Q: The target is 1-(5-phosphoribosyl)-5-((5-phosphoribosylamino)methylideneamino)imidazole-4-carboxamide isomerase from Alphaproteobacteria, possibly just one domain of it: MILFPAIDLKGGNCVRLIKGDMNESTVFNTSPGGQAAIFQSAGCKWLHVVDLDGAFAGRSINNEAIGSIIDSVKCPIQLGGGIRDLKSVEHWINRGISRVILGTAAMKNPEFVKREL

The starting binder is a 125-residue nanobody: DVQLVESGGGLVQPGGSLRLSCAASGRTISTDVVGWFRQAPGKAREFVVAIYRRGNTDDAVSLEGRFTISRDNAKNTVYLQINSLRPEDTAVYYCASDRLAVFPEEGGEDGFDYWGQGTLVTVSS

Here is the predicted structure of the unmutated complex.
Amino acid sequence: MILFPAIDLKGGNCVRLIKGDMNESTVFNTSPGGQAAIFQSAGCKWLHVVDLDGAFAGRSINNEAIGSIIDSVKCPIQLGGGIRDLKSVEHWINRGISRVILGTAAMKNPEFVKREL
Amino acid sequence: DVQLVESGGGLVQPGGSLRLSCAASGRTISTDVVGWFRQAPGKAREFVVAIYRRGNTDDAVSLEGRFTISRDNAKNTVYLQINSLRPEDTAVYYCASDRLAVFPEEGGEDGFDYWGQGTLVTVSS
């Protein structure tokens, strides 16, 4: 049983990078929603989704694939890759993502500084 | 101003149960991420459990499912149910909330803006 399985998205497909190289990947499932359902059936605690194209481009790329995952499962989903502003965060949260995961550099964006108004 | 006020702490016997409350004022927390943290004497504050906008929850695996979070939106209040209490559960318990649902890859308390003052739970030895 895998508690925190991951789906890495490239070109709309579930991929596995070879040594983290964007140019060296293996597609292991062409149905991201189907893959998510498999993980949910196996009893995952969280589903970790990464938009690899989005991380490289600095904006969300695999929107349809992410939507398919959201629509296919009820387990909580965390999403990373290409999310750089509050509007994008709100979009994905409202779409069905439970939390957005950012790396250290993206967390320094002033929009993500927590303060009262 | 925003306040989170924890209550329900006290002295309890090992094996017992306790329910803590976190009442919010100054903002509605019904769609916030709300978490419970605890700090034992001389130790770093640690994550216990959280509840997300969609109602899903996440708990620290090391706590073996003994800690359950729930939300009562009508009362703008979040609860922590603690079962099978052990002496090592002695700590100050803190409620925290966050509107953004944005977290660092490492996770932890860095994702929370508003914190309560804490409530002390003491489990007799």

Where do they meet?

A: The binder's CDR3 runs alongside the target strand from R99 to L102 and reaches a helix carrying L86, V89, I93 and N94. Its CDR2 meets the end of that helix and the target loop residues K45, W46 and P76. Numbering is sequential along each chain and follows no antibody scheme. All structures and effects on binding here are computed, with no experimental test.

Q: Taking this binder as the parent, what does the CDR3 mutation F103W do?

A: F103 rests against target R99, and its backbone hydrogen-bonds to those of target V100 and L102. With tryptophan, predicted binding is reduced. These contacts persist, although binder N56 loses touch with target P76. The larger ring may shift how the nanobody sits.

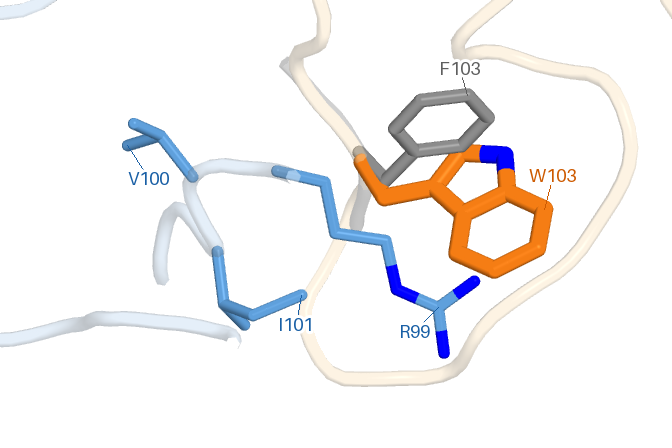
F103W beside target R99, V100 and I101, with the old side chain gray, the new one orange and target residues blue. Dashes in these pictures mark polar contacts in a single prediction; some don't hold up in repeat predictions, and the text doesn't count them.

Q: And F103D, at the same position?

A: This replaces the ring against target R99 with a short acid. It is predicted to be strongly deleterious, and the binder has no reliable placement. Together with tryptophan, this suggests that a ring of the right size matters more than a charge complementary to R99.

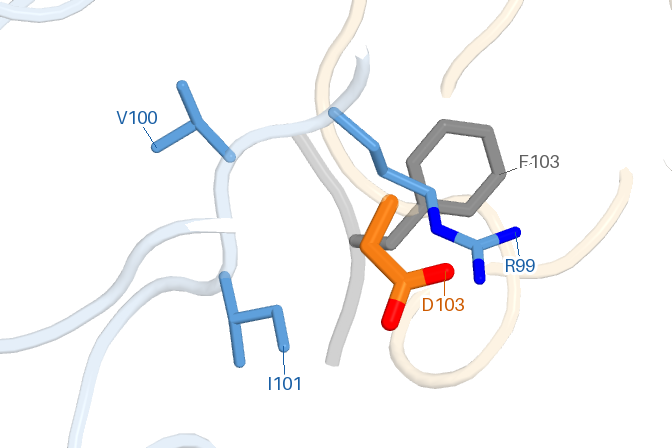
F103D with target R99, V100 and I101.

Q: What about L100Y, also in CDR3?

A: L100 makes a nonpolar contact with L86 on the target helix. Predicted binding is greatly reduced. No dependable complex emerges, but the longer, rigid tyrosine may not fit the space that leucine fills.

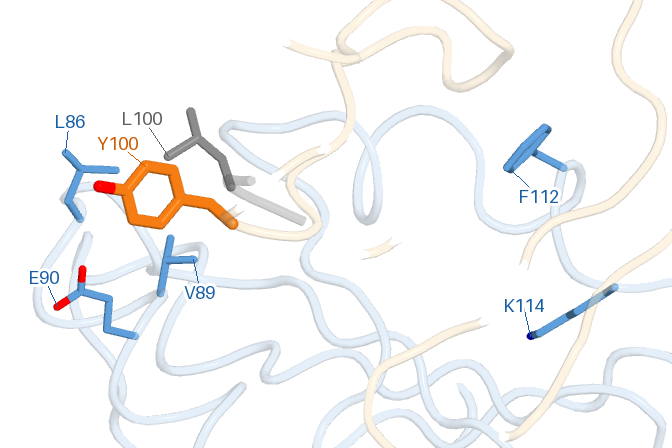
L100Y amid target L86, V89, E90, F112 and K114.

Q: How does Y52F fare in CDR2?

A: Y52 lies against target W46 and R99 and hydrogen-bonds to R99. Removing its hydroxyl is predicted to be deleterious. The variant's position on the target is uncertain, though losing that hydrogen bond is a plausible cause.

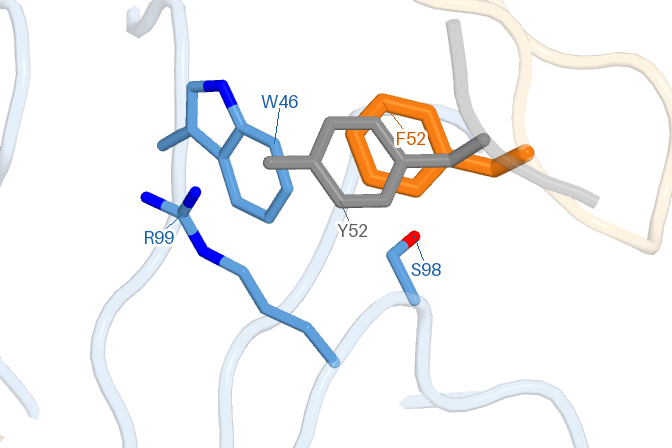
Y52F with target W46, S98 and R99.

Q: What happens when E105R reverses a charge?

A: E105 touches target I101 and pairs its backbone with target L102. Predicted binding is reduced. Arginine still touches I101, but the backbone hydrogen bond disappears, so it probably disturbs the strand pairing at this end of CDR3.

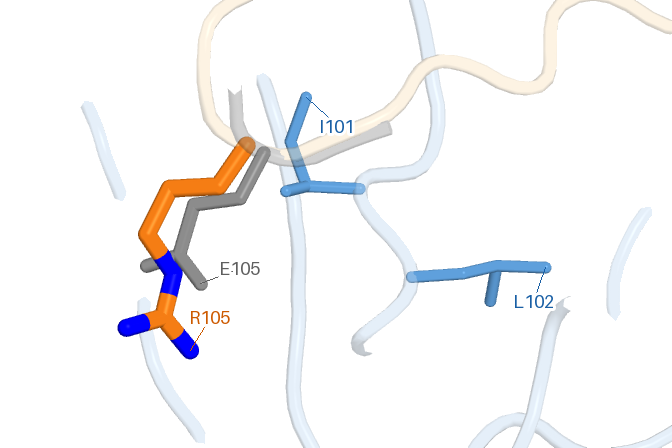
E105R next to target I101 and L102.

Q: And adding bulk with A101I?

A: A101 sits against target I93 while its backbone bonds to target V100. The mutation is predicted to be strongly deleterious, leaving no well-defined complex. With the backbones so close, there is probably little room for a branched side chain.

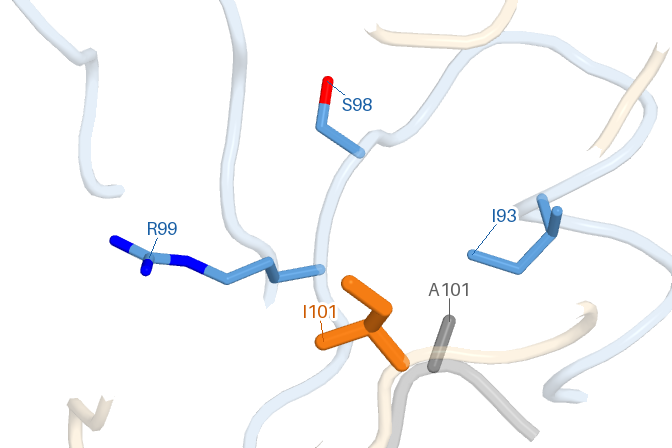
A101I with target I93, S98 and R99.

Q: Back at position 100, what does L100Q do?

A: It exchanges the leucine touching target L86 for a polar residue of similar size. Predicted binding is sharply reduced, and the binder cannot be placed with confidence. Alongside tyrosine, this suggests a need for both leucine's shape and its nonpolar character.

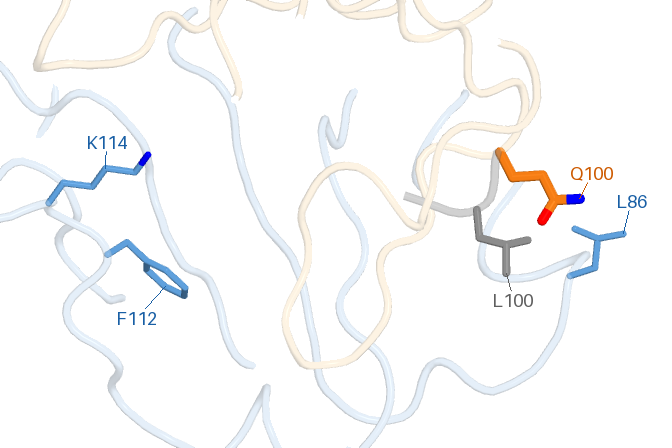
L100Q near target L86, F112 and K114.

Q: What if R54G removes a CDR2 side chain?

A: R54 leans on target G96. Predicted binding is essentially unchanged, and the parent keeps its arginine. Glycine makes no lasting contact with the target, so the original contact seems to contribute little.

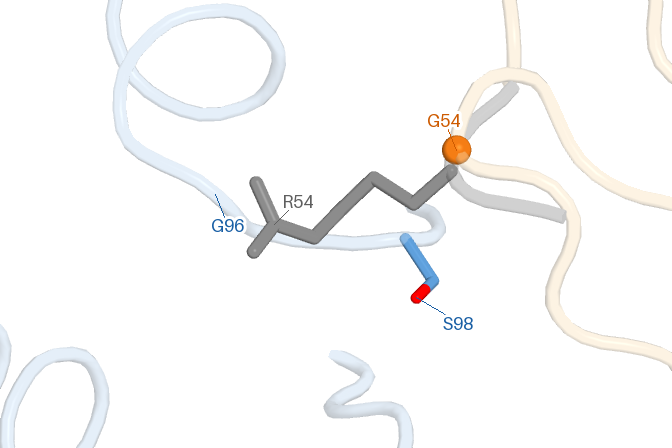
R54G with target G96 and S98.

Q: What about nearby N56I?

A: N56 touches target P76 and hydrogen-bonds to target S98. Predicted binding is improved, and this variant becomes the parent. Isoleucine gives up the hydrogen bond but stays against P76, whose nonpolar ring may suit its shape. Binder R54 also trades its contact with target G96 for hydrogen bonds to the backbone of target I93 and N94, so some of the gain may come from CDR2 settling differently.

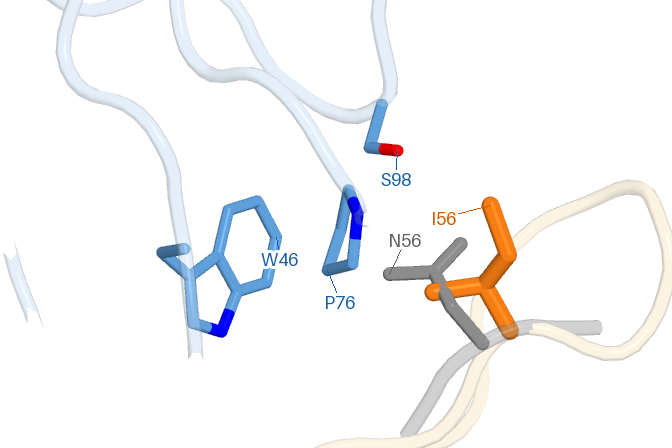
N56I beside target W46, P76 and S98.

Q: With I56 in place, what does V102D do?

A: V102 nestles against target V89 and L102, between helix and strand. Aspartate is predicted to be strongly deleterious. There is no trustworthy bound arrangement, probably because burying a charge among nonpolar residues means shedding water with nothing to compensate.

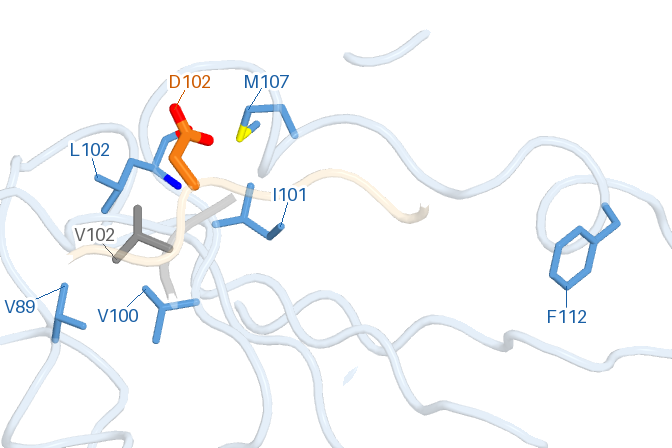
V102D among target V89, V100, I101, L102, M107 and F112.

Q: And the charge reversal R53E?

A: R53 lies on target I93 and hydrogen-bonds to target N94. Predicted binding is reduced. Glutamate only grazes I93, and both it and binder R54 lack the parent's bonds to N94. Binder D58 and A101 gain contacts with target R99, which apparently cannot make up for the looser hold on the helix.

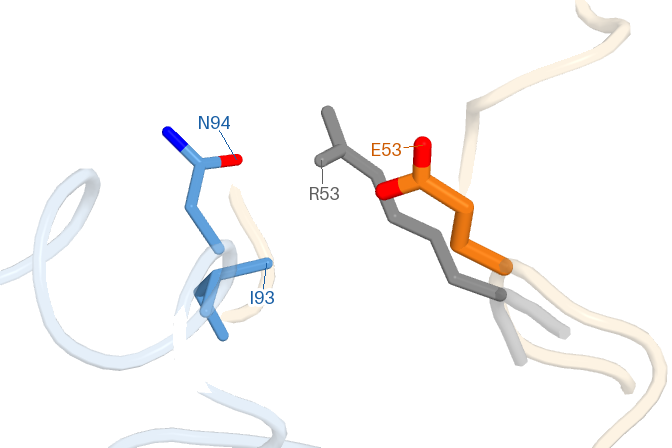
R53E with target I93 and N94.

Q: How does Y52R compare with the parent?

A: Here Y52 contacts target W46, S98 and R99, still hydrogen-bonding to R99. With arginine, predicted binding is greatly reduced, and the interface is unresolved. Whereas phenylalanine removes only the hydroxyl, arginine also removes the ring and brings a positive charge near R99, which may explain the heavy cost.

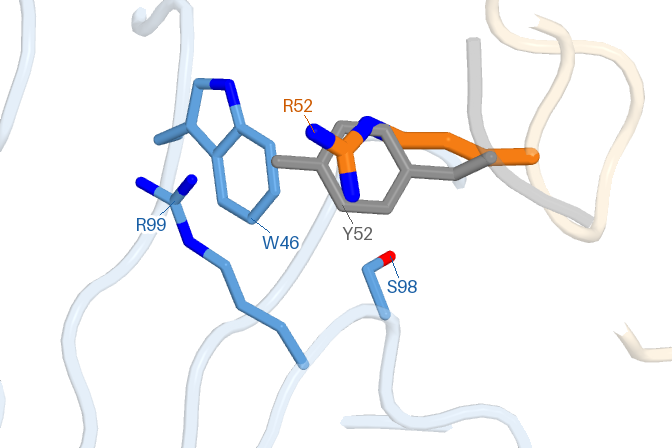
Y52R beside target W46, S98 and R99.

Q: What about exchanging isomers with I56L?

A: I56 rests on target P76. Leucine is predicted to be deleterious. It still reaches P76, but binder R53 loses its hydrogen bond to target N94. Nonpolar character alone therefore seems insufficient, and isoleucine's branch near the backbone may help position the loop.

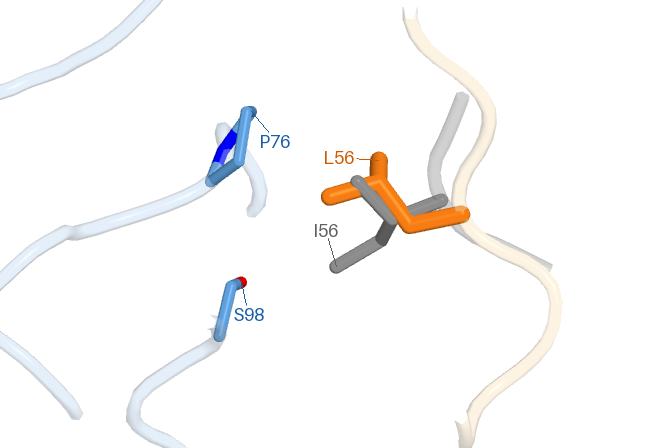
I56L with target P76 and S98.

Q: What does D98N do in CDR3?

A: D98 forms a salt bridge with target K114 in the starting design but only brushes it in the parent. The mutation is predicted to be beneficial and joins N56I in the new parent. N98 has no persistent target contact. Binder R54 regains target G96 and loses its bond to target N94, while binder D113 loses contact with K114. These changes do not explain the gain.

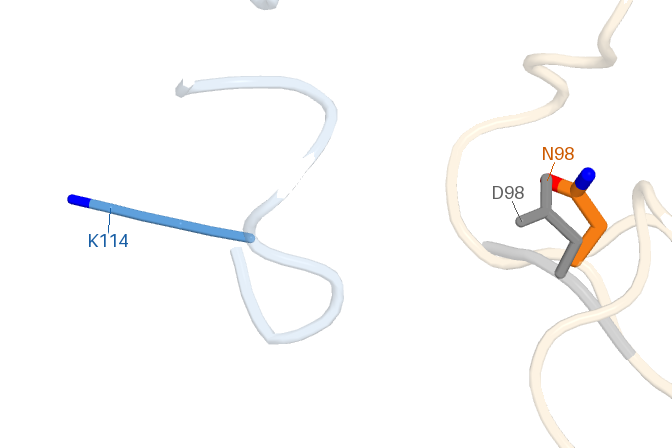
D98N near target K114.

Q: And lengthening an acid with D58E?

A: D58 forms a salt bridge with target K45, and both touches and hydrogen-bonds to target W46. The change is predicted to be roughly neutral, so the parent keeps aspartate. Glutamate pairs with target R99 instead. Binder V61 loses contact with K45, while binder D113 gains contacts with target K114, so the gains and losses may cancel.

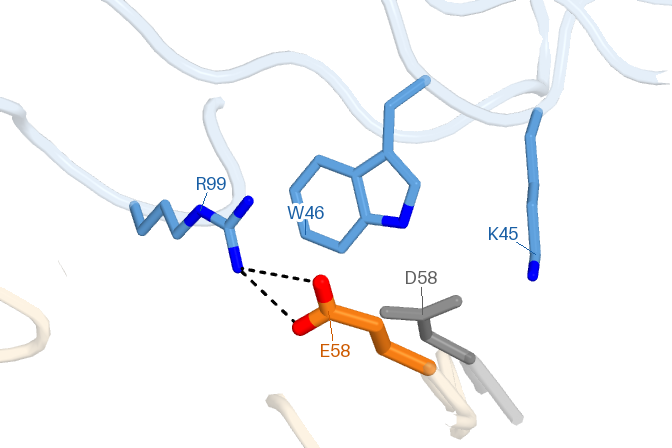
D58E with target K45, W46 and R99.

Q: Which design is best overall?

A: The variant carrying N56I and D98N has greatly improved predicted binding over the start, with a confidently modeled interface. Its sequence is: DVQLVESGGGLVQPGGSLRLSCAASGRTISTDVVGWFRQAPGKAREFVVAIYRRGITDDAVSLEGRFTISRDNAKNTVYLQINSLRPEDTAVYYCASNRLAVFPEEGGEDGFDYWGQGTLVTVSS

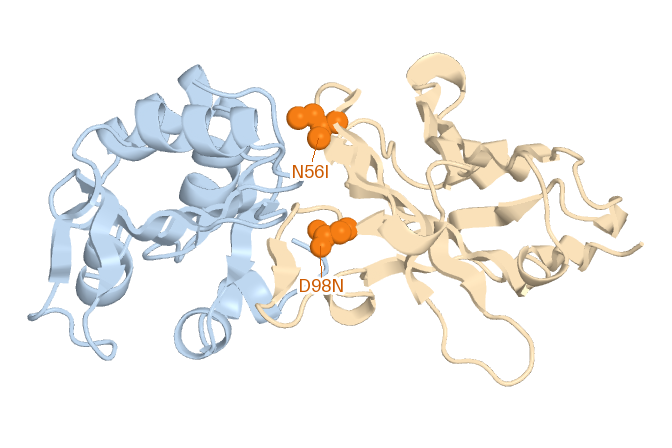
The final complex, with the target pale blue, the binder pale orange and the side chains from N56I and D98N as orange spheres.

Q: So what does this target want from a binder?

A: The predictions favor a CDR3 that pairs its backbone with the target strand through A101, F103 and E105 while presenting closely fitted nonpolar side chains. That means leucine at 100 against target L86, a small alanine at 101 against I93, valine at 102 against V89 and L102, and phenylalanine at 103 along R99. Asparagine is preferred to aspartate at binder position 98, for unclear reasons.

In CDR2, they favor tyrosine at 52, hydroxyl included, against target W46 and R99, arginine at 53 reaching I93 and N94, and isoleucine at 56 on P76. Binder position 54 tolerates glycine in the starting design, and 58 accepts either acid.

They disfavor extra bulk at binder positions 100, 101 and 103, polar or acidic replacements at 100, 102 and 103, leucine at 56, arginine at 52, and reversed charges at 53 and 105.